Biochemist: The target is a carrier domain-containing protein from Streptomyces, possibly just one domain of it: MSETAQNTEDLVLEQFRTYSGNGGMTATDDFFTAGGDSFTAVHASTAISALTGLDLAPSLLFAHRTARALAARIDDALPPGGTTEGTG

The starting design is a 92-residue minibinder: SNEEEEEVDLDIEKFMEIIWILLRYPSGKISLSSSTIKSLLKKARIIRENIEKRIEKIEKEEGDKELAKEYKKFKKDIDRAIKMLEEALKEQ

Predicted structure:
């Protein structure tokens, strides 16, 4: 797993925890099962968009409901060597 | 069918845009014109109707109870948004 995917995943998970109100949720937990809803999903998507510099449609959270899945989708949208670098 | 799934996906996108507009008013006092609120209500009610039809089809034809439960949870969010818009009209 690339460091870029791991860094994005940690970023998304932090926002999912914040907006679901579930600080214990993991990267493989479904946002909507963890305590999220459509209103908090829009908040989370907006925060993630600001942090990544991407204009993420809130509906992507419905398609990619875990932090791991959404982070993978975000990484596919980012060019290699973007704002997050996988230097070890 | 794929055409029906695409229509539901578009409805979800449209509804999320409605929520995005509503979240600009965290106090709950929606400062939009009556005509704008009525337009958003019309869209939200159509989306709710389409989601209700999709839930019925899922339960009757596909038997996917977990997917139906997810759409029912989404419908509750639509109901909440509609109530917010209706209350905003009454306060006009």

Where do they meet?

Structural biologist: All structures and outcomes here are computed predictions, plausible but untested by experiment. Binder helices 1 and 3 cover a largely helical site, where the target's nonpolar Phe39, Val42, Pro58 and Phe62 lie beside its polar Asp37, Ser38 and Arg65. Each trial makes replacements in the best binder so far, the working design.

Biochemist: The first trial pairs D9T in helix 1 with A81L in helix 3. Asp9 has no steady target contact, and Ala81 grazes target Phe39. Would this variant beat the starting design?

Structural biologist: Most likely, yes, and both replacements are kept. Thr9 rests against target Phe62, perhaps through its methyl group, while Leu81 still only grazes Phe39. Binder Phe15 also gains target Ser38, and binder Trp20 gains target Pro58. Neither replacement can be credited alone.

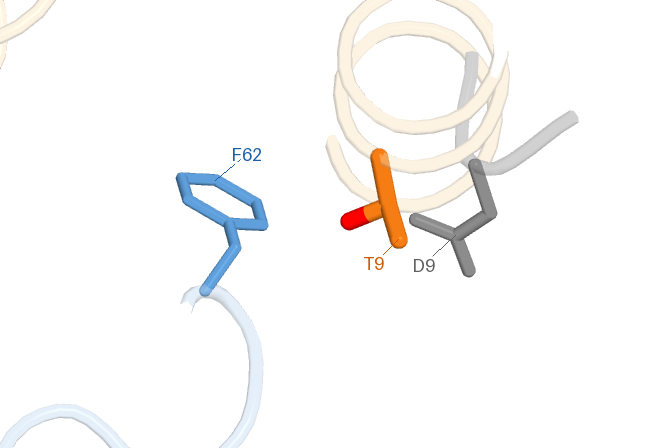
D9T beside target Phe62, with the old side chain gray, the new one orange and the target blue. Each close-up shows one of several predicted models, with close polar atoms joined by dashes; the description keeps to bonds found in a majority of the models.

Biochemist: Next are E13I and R80Q. Glu13, in helix 1, touches target Ser59; Arg80, in helix 3, forms a salt bridge with target Asp37 and leans on Phe39. Enhancing, neutral or detrimental?

Structural biologist: Detrimental to predicted affinity, so both are dropped. Ile13 and Gln80 preserve the packing, but neutral glutamine loses the salt bridge. That may contribute, as may the loss of Glu13.

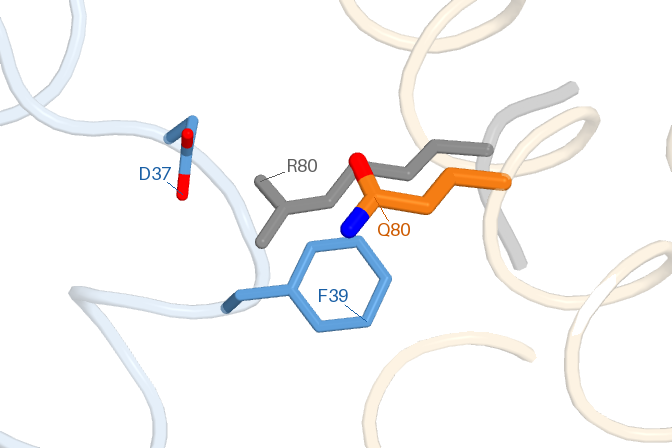
R80Q with target Asp37 and Phe39.

Biochemist: Leu10 in helix 1 and Ser35 in helix 2 make no lasting contact with the target. Are L10K and S35K tolerated?

Structural biologist: Yes, and predicted affinity even improves, so both join the working design. Neither lysine settles against the target, and the contacts don't explain the gain.

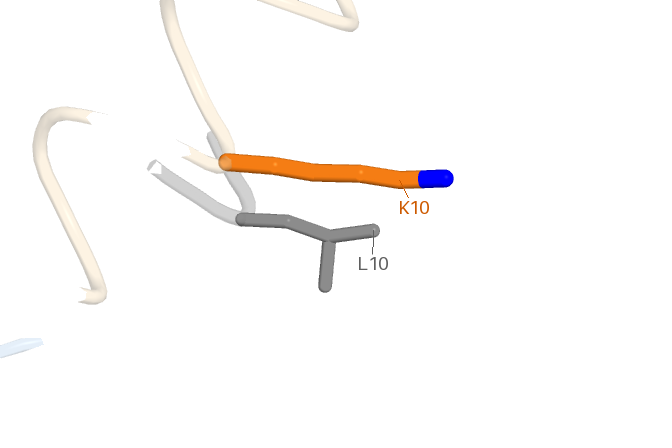
L10K, with no target residue near enough to draw.

Biochemist: Binder Ile12, in helix 1, touches target Phe62, and binder Glu13 now meets both Ser59 and Phe62. Do I12W and E13N weaken or strengthen the grip?

Structural biologist: They greatly weaken the modelled grip and are discarded. Trp12 reaches target Phe32, Ser38 and Phe62, hydrogen-bonding to Ser38, while Asn13 keeps only Ser59. Binder Met16 gains target Val42, but binder Phe74 loses target Phe32 and Phe62. The bulky indole may be crowding Phe74 out.

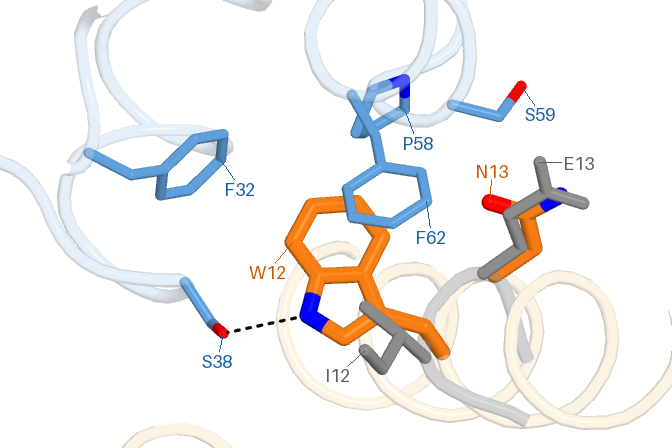
I12W and E13N with target Phe32, Ser38, Pro58, Ser59 and Phe62.

Biochemist: Binder Asp77, in helix 3, sits against target Ser38 and hydrogen-bonds to its backbone and side chain, close to the like charge of target Asp37. Binder Arg80 now touches only target Phe39. Would D77L with R80Y beat the working design?

Structural biologist: Probably not; it would fall far short, and neither is kept. The variant has no reliable placement on the target. Leucine cannot make aspartate's side-chain hydrogen bonds, which may matter more than relieving repulsion, though Tyr80 could share the blame.

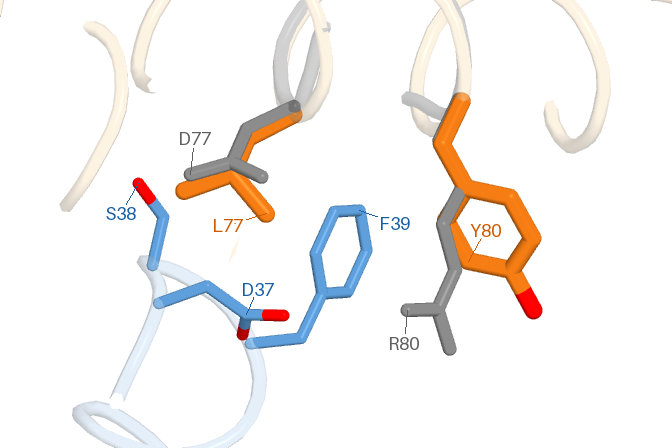
D77L and R80Y laid onto the earlier design's pose, with target Asp37, Ser38 and Phe39.

Biochemist: How would you classify R80F alone, replacing the arginine that lies against target Phe39?

Structural biologist: As strongly detrimental in the prediction, so Arg80 stays. Phe80 still meets Phe39, which gains binder Leu81 but loses binder Met84; binder Met16 picks up target Ser38. A positive charge near target Asp37 may help even without a steady salt bridge.

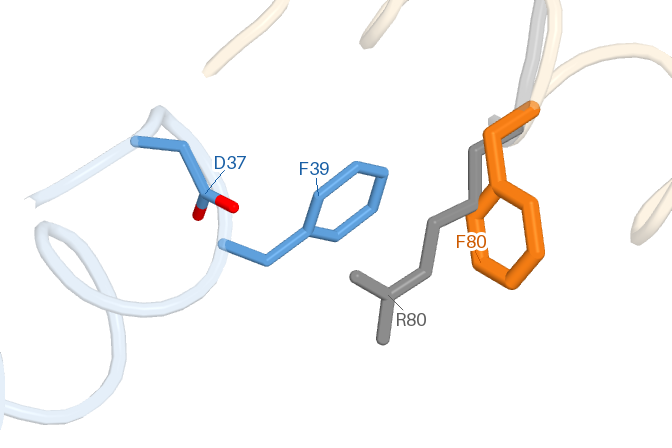
R80F with target Asp37 and Phe39.

Biochemist: In helix 1, Phe15 touches target Ser38, and Trp20 covers target Val42, Ala57 and Pro58. In helix 3, Glu70 forms a salt bridge with target Arg65. Are F15W, W20I and E70L tolerated together?

Structural biologist: No, much of the predicted affinity is lost, and none is retained. Trp15 hydrogen-bonds to target Ser38 and reaches Phe62, and binder Met16 gains Ser38. However, Ile20 keeps only Val42, and Leu70 lies against target Phe32 and Arg65 without pairing charges. Those losses could outweigh the gains.

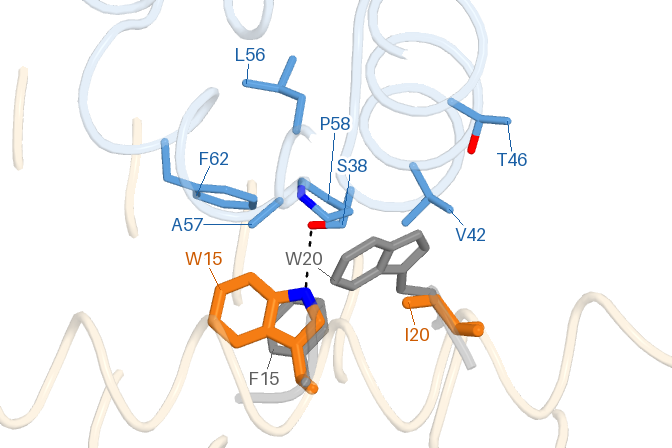
W20I and F15W with target residues including Ser38, Val42, Ala57, Pro58 and Phe62.

Biochemist: What do F15L, K65E and K76R do to the grip? Phe15 rests on target Ser38, while the helix 3 lysines have no steady target partner.

Structural biologist: They are predicted to strengthen it, and all are carried forward. Leu15 keeps Ser38, Glu65 and Arg76 remain unengaged, and binder Met16 gains target Phe32 and Ser38. The smaller leucine might let its neighbor settle closer, but its effect isn't isolated.

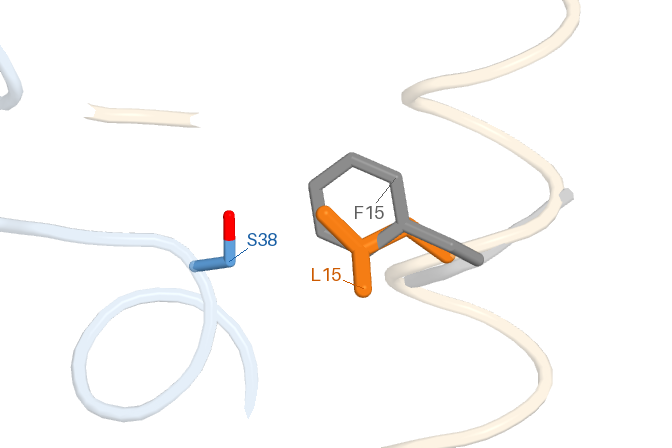
F15L with target Ser38.

Biochemist: Binder Trp20 spans target Val42, Ala57 and Pro58. If W20L were built, would it beat the working design?

Structural biologist: Probably not; they'd be about even, so Trp20 remains. Leu20 gives up Ala57 but holds Val42 and Pro58, and binder Met16 gains Val42. A smaller hydrophobic side chain apparently covers this patch adequately.

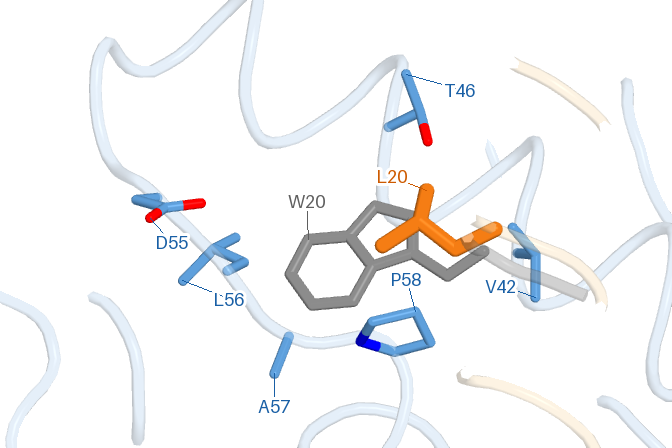
W20L with target residues including Val42, Ala57 and Pro58.

Biochemist: D77H with R80Y replaces the aspartate bonded to target Ser38 and the arginine on target Phe39. Enhancing, neutral or detrimental?

Structural biologist: Severely detrimental, as modelled, and both are rejected. No dependable binding arrangement emerges. Histidine can form hydrogen bonds, but perhaps not with the compact carboxylate's geometry. Again, Tyr80 prevents a clean attribution.

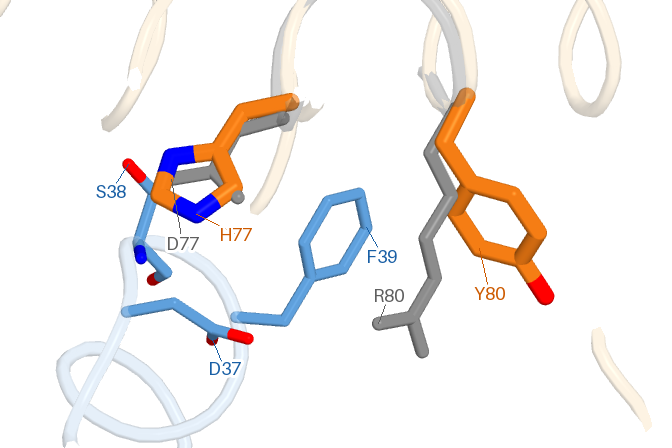
D77H and R80Y laid onto the earlier design's pose, with target Asp37, Ser38 and Phe39.

Biochemist: Are E13Q, R24N and R80Y tolerated? Glu13 touches target Ser59, Arg24 in helix 1 brushes target Asp55, and Arg80 meets target Phe39.

Structural biologist: No, computed affinity falls, and the working design stands. Gln13 and Tyr80 keep those partners, while Asn24 skims target Val42 and Thr46. Binder Leu15 loses target Ser38, and binder Trp20 loses target Ala57, suggesting that helix 1 sits less snugly.

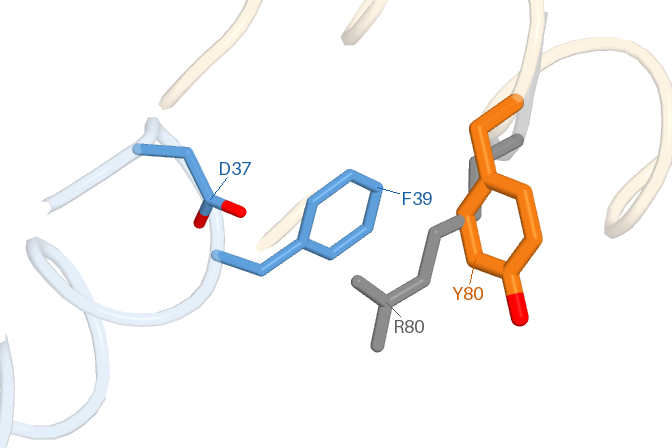
R80Y with target Asp37 and Phe39.

Biochemist: Met16, in helix 1, nestles among target Phe32, Ser38, Pro58 and Phe62. Does M16L weaken or strengthen the grip?

Structural biologist: It strengthens the predicted grip and is adopted. Leu16 keeps Ser38, Pro58 and Phe62 but lets go of Phe32, so added contacts aren't the explanation. Branched, less flexible leucine may fit better or sacrifice less freedom on binding.

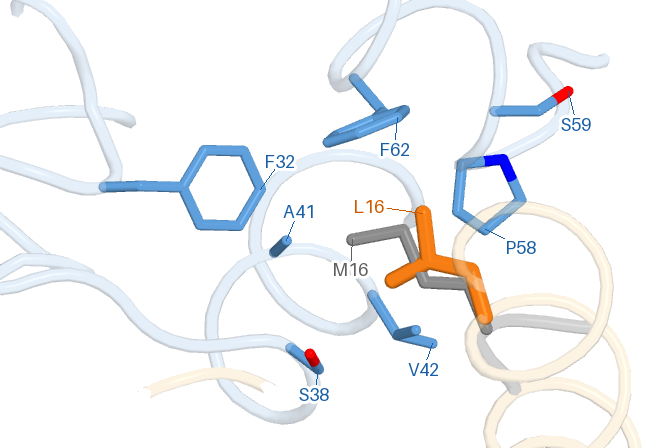
M16L with target residues including Phe32, Ser38, Pro58 and Phe62.

Biochemist: Phe74, in helix 3, lies against target Phe32 and Phe62. Would an F74L variant outdo the working design?

Structural biologist: Probably not; it would fall far behind, so Phe74 stays. Leu74 reaches only Phe62. Although binder Leu16 gains target Ser59, binder Thr9 loses Phe62 and binder Trp20 loses target Ala57. The broad aromatic ring seems to bridge the target's rings in a way leucine cannot.

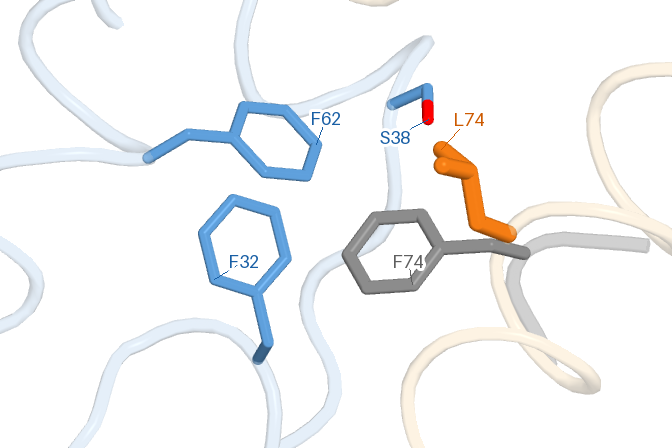
F74L with target Phe32, Ser38 and Phe62.

Biochemist: How do you classify E13L with E70D? Glu13 contacts target Ser59, and Glu70 pairs with target Arg65.

Structural biologist: Detrimental to expected affinity, so neither is kept. Leu13 holds Ser59 and adds target Phe62, which binder Thr9 loses. Asp70 has no stable partner: it retains the charge but is probably too short for the salt bridge.

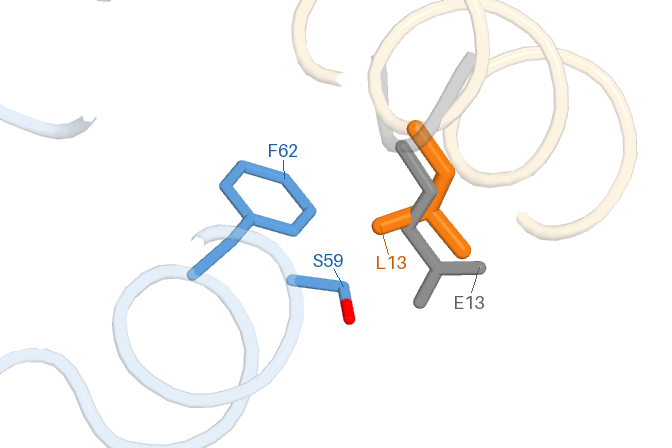
E13L with target Ser59 and Phe62.

Biochemist: E70N and L81F replace that same partner of target Arg65 and the leucine grazing target Phe39. Are they tolerated?

Structural biologist: No, predicted affinity drops sharply, and both are set aside. Phe81 makes fuller contact with Phe39, but Asn70 loses the salt bridge. That fits a need for glutamate at 70, although the larger ring could also be costly.

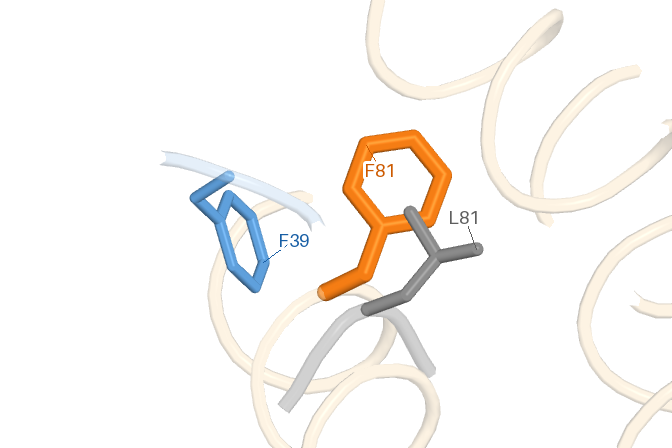
L81F with target Phe39.

Biochemist: Along helix 1, Ile12 touches target Phe62, Glu13 target Ser59, and Ile19 target Ser38, Phe39 and Val42. Do I12W, E13S and I19S loosen or tighten the grip?

Structural biologist: They are expected to loosen it greatly and are not adopted. The complex cannot be modelled with confidence. Small, polar Ser19 plausibly leaves a hydrophobic patch uncovered, and Trp12 may again cause crowding.

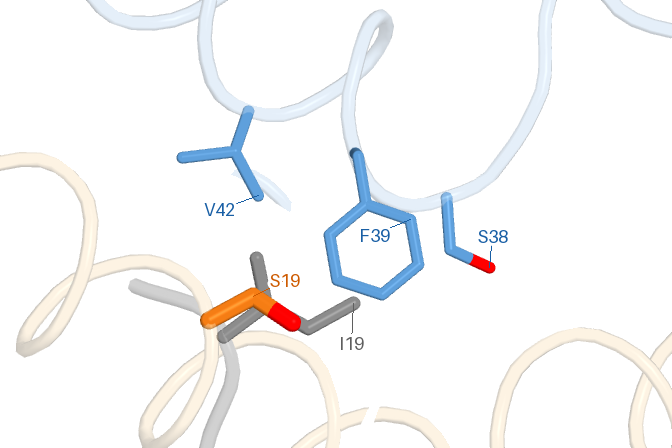
I19S with target Ser38, Phe39 and Val42.

Biochemist: Ile46 in helix 2 and Glu91 in helix 3 lack steady target contacts. Would I46S with E91A beat the working design?

Structural biologist: Probably not; they'd be roughly level, so neither is carried forward. Ser46 and Ala91 don't engage the target either, which probably explains the tie.

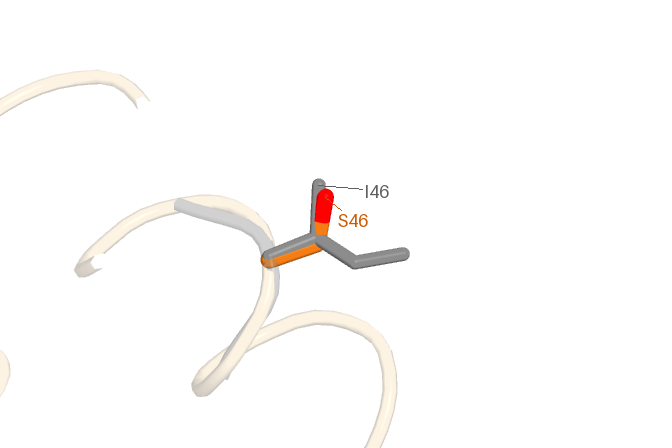
I46S, with no target residue near enough to draw.

Biochemist: Which design is best overall?

Structural biologist: The one carrying D9T, L10K, F15L, M16L, S35K, K65E, K76R and A81L. It is predicted to bind far better than the start, with a confidently modelled interface: SNEEEEEVTKDIEKLLEIIWILLRYPSGKISLSSKTIKSLLKKARIIRENIEKRIEKIEKEEGDEELAKEYKKFKRDIDRLIKMLEEALKEQ

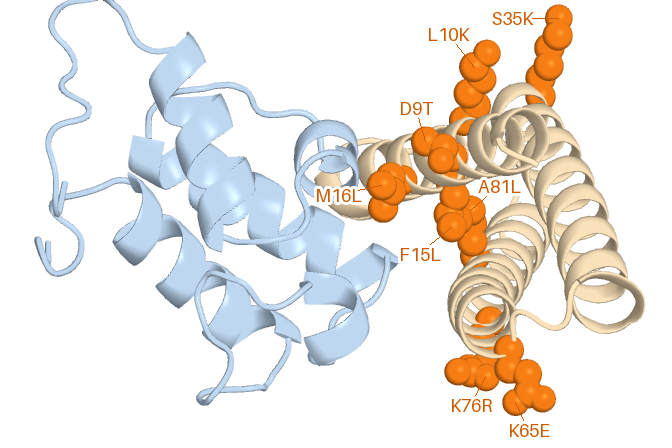
The final complex, with the target pale blue, the binder pale orange and side chains that differ from the start as orange spheres.

Biochemist: What does this target want from a binder?

Structural biologist: On helix 1, the predictions favor moderately sized hydrophobic side chains: Ile12, Leu15, Leu16 and Ile19 over target Ser38, Phe39, Val42, Pro58 and Phe62. Leu16 is the only improvement shown in isolation, and position 20 accepts tryptophan or leucine.

On helix 3, they favor aromatic Phe74 against target Phe32 and Phe62, with Glu70 reaching target Arg65, Asp77 hydrogen-bonding to target Ser38, and Arg80 on target Phe39 near Asp37.

They argue most directly against leucine at binder position 74 and phenylalanine at 80. Combined replacements also caution against tryptophan at 12, serine at 19, and giving up Glu13, Glu70 or Asp77. Extra bulk can add contacts here and still lower predicted affinity, so the predictions favor a close hydrophobic fit that preserves the polar partners.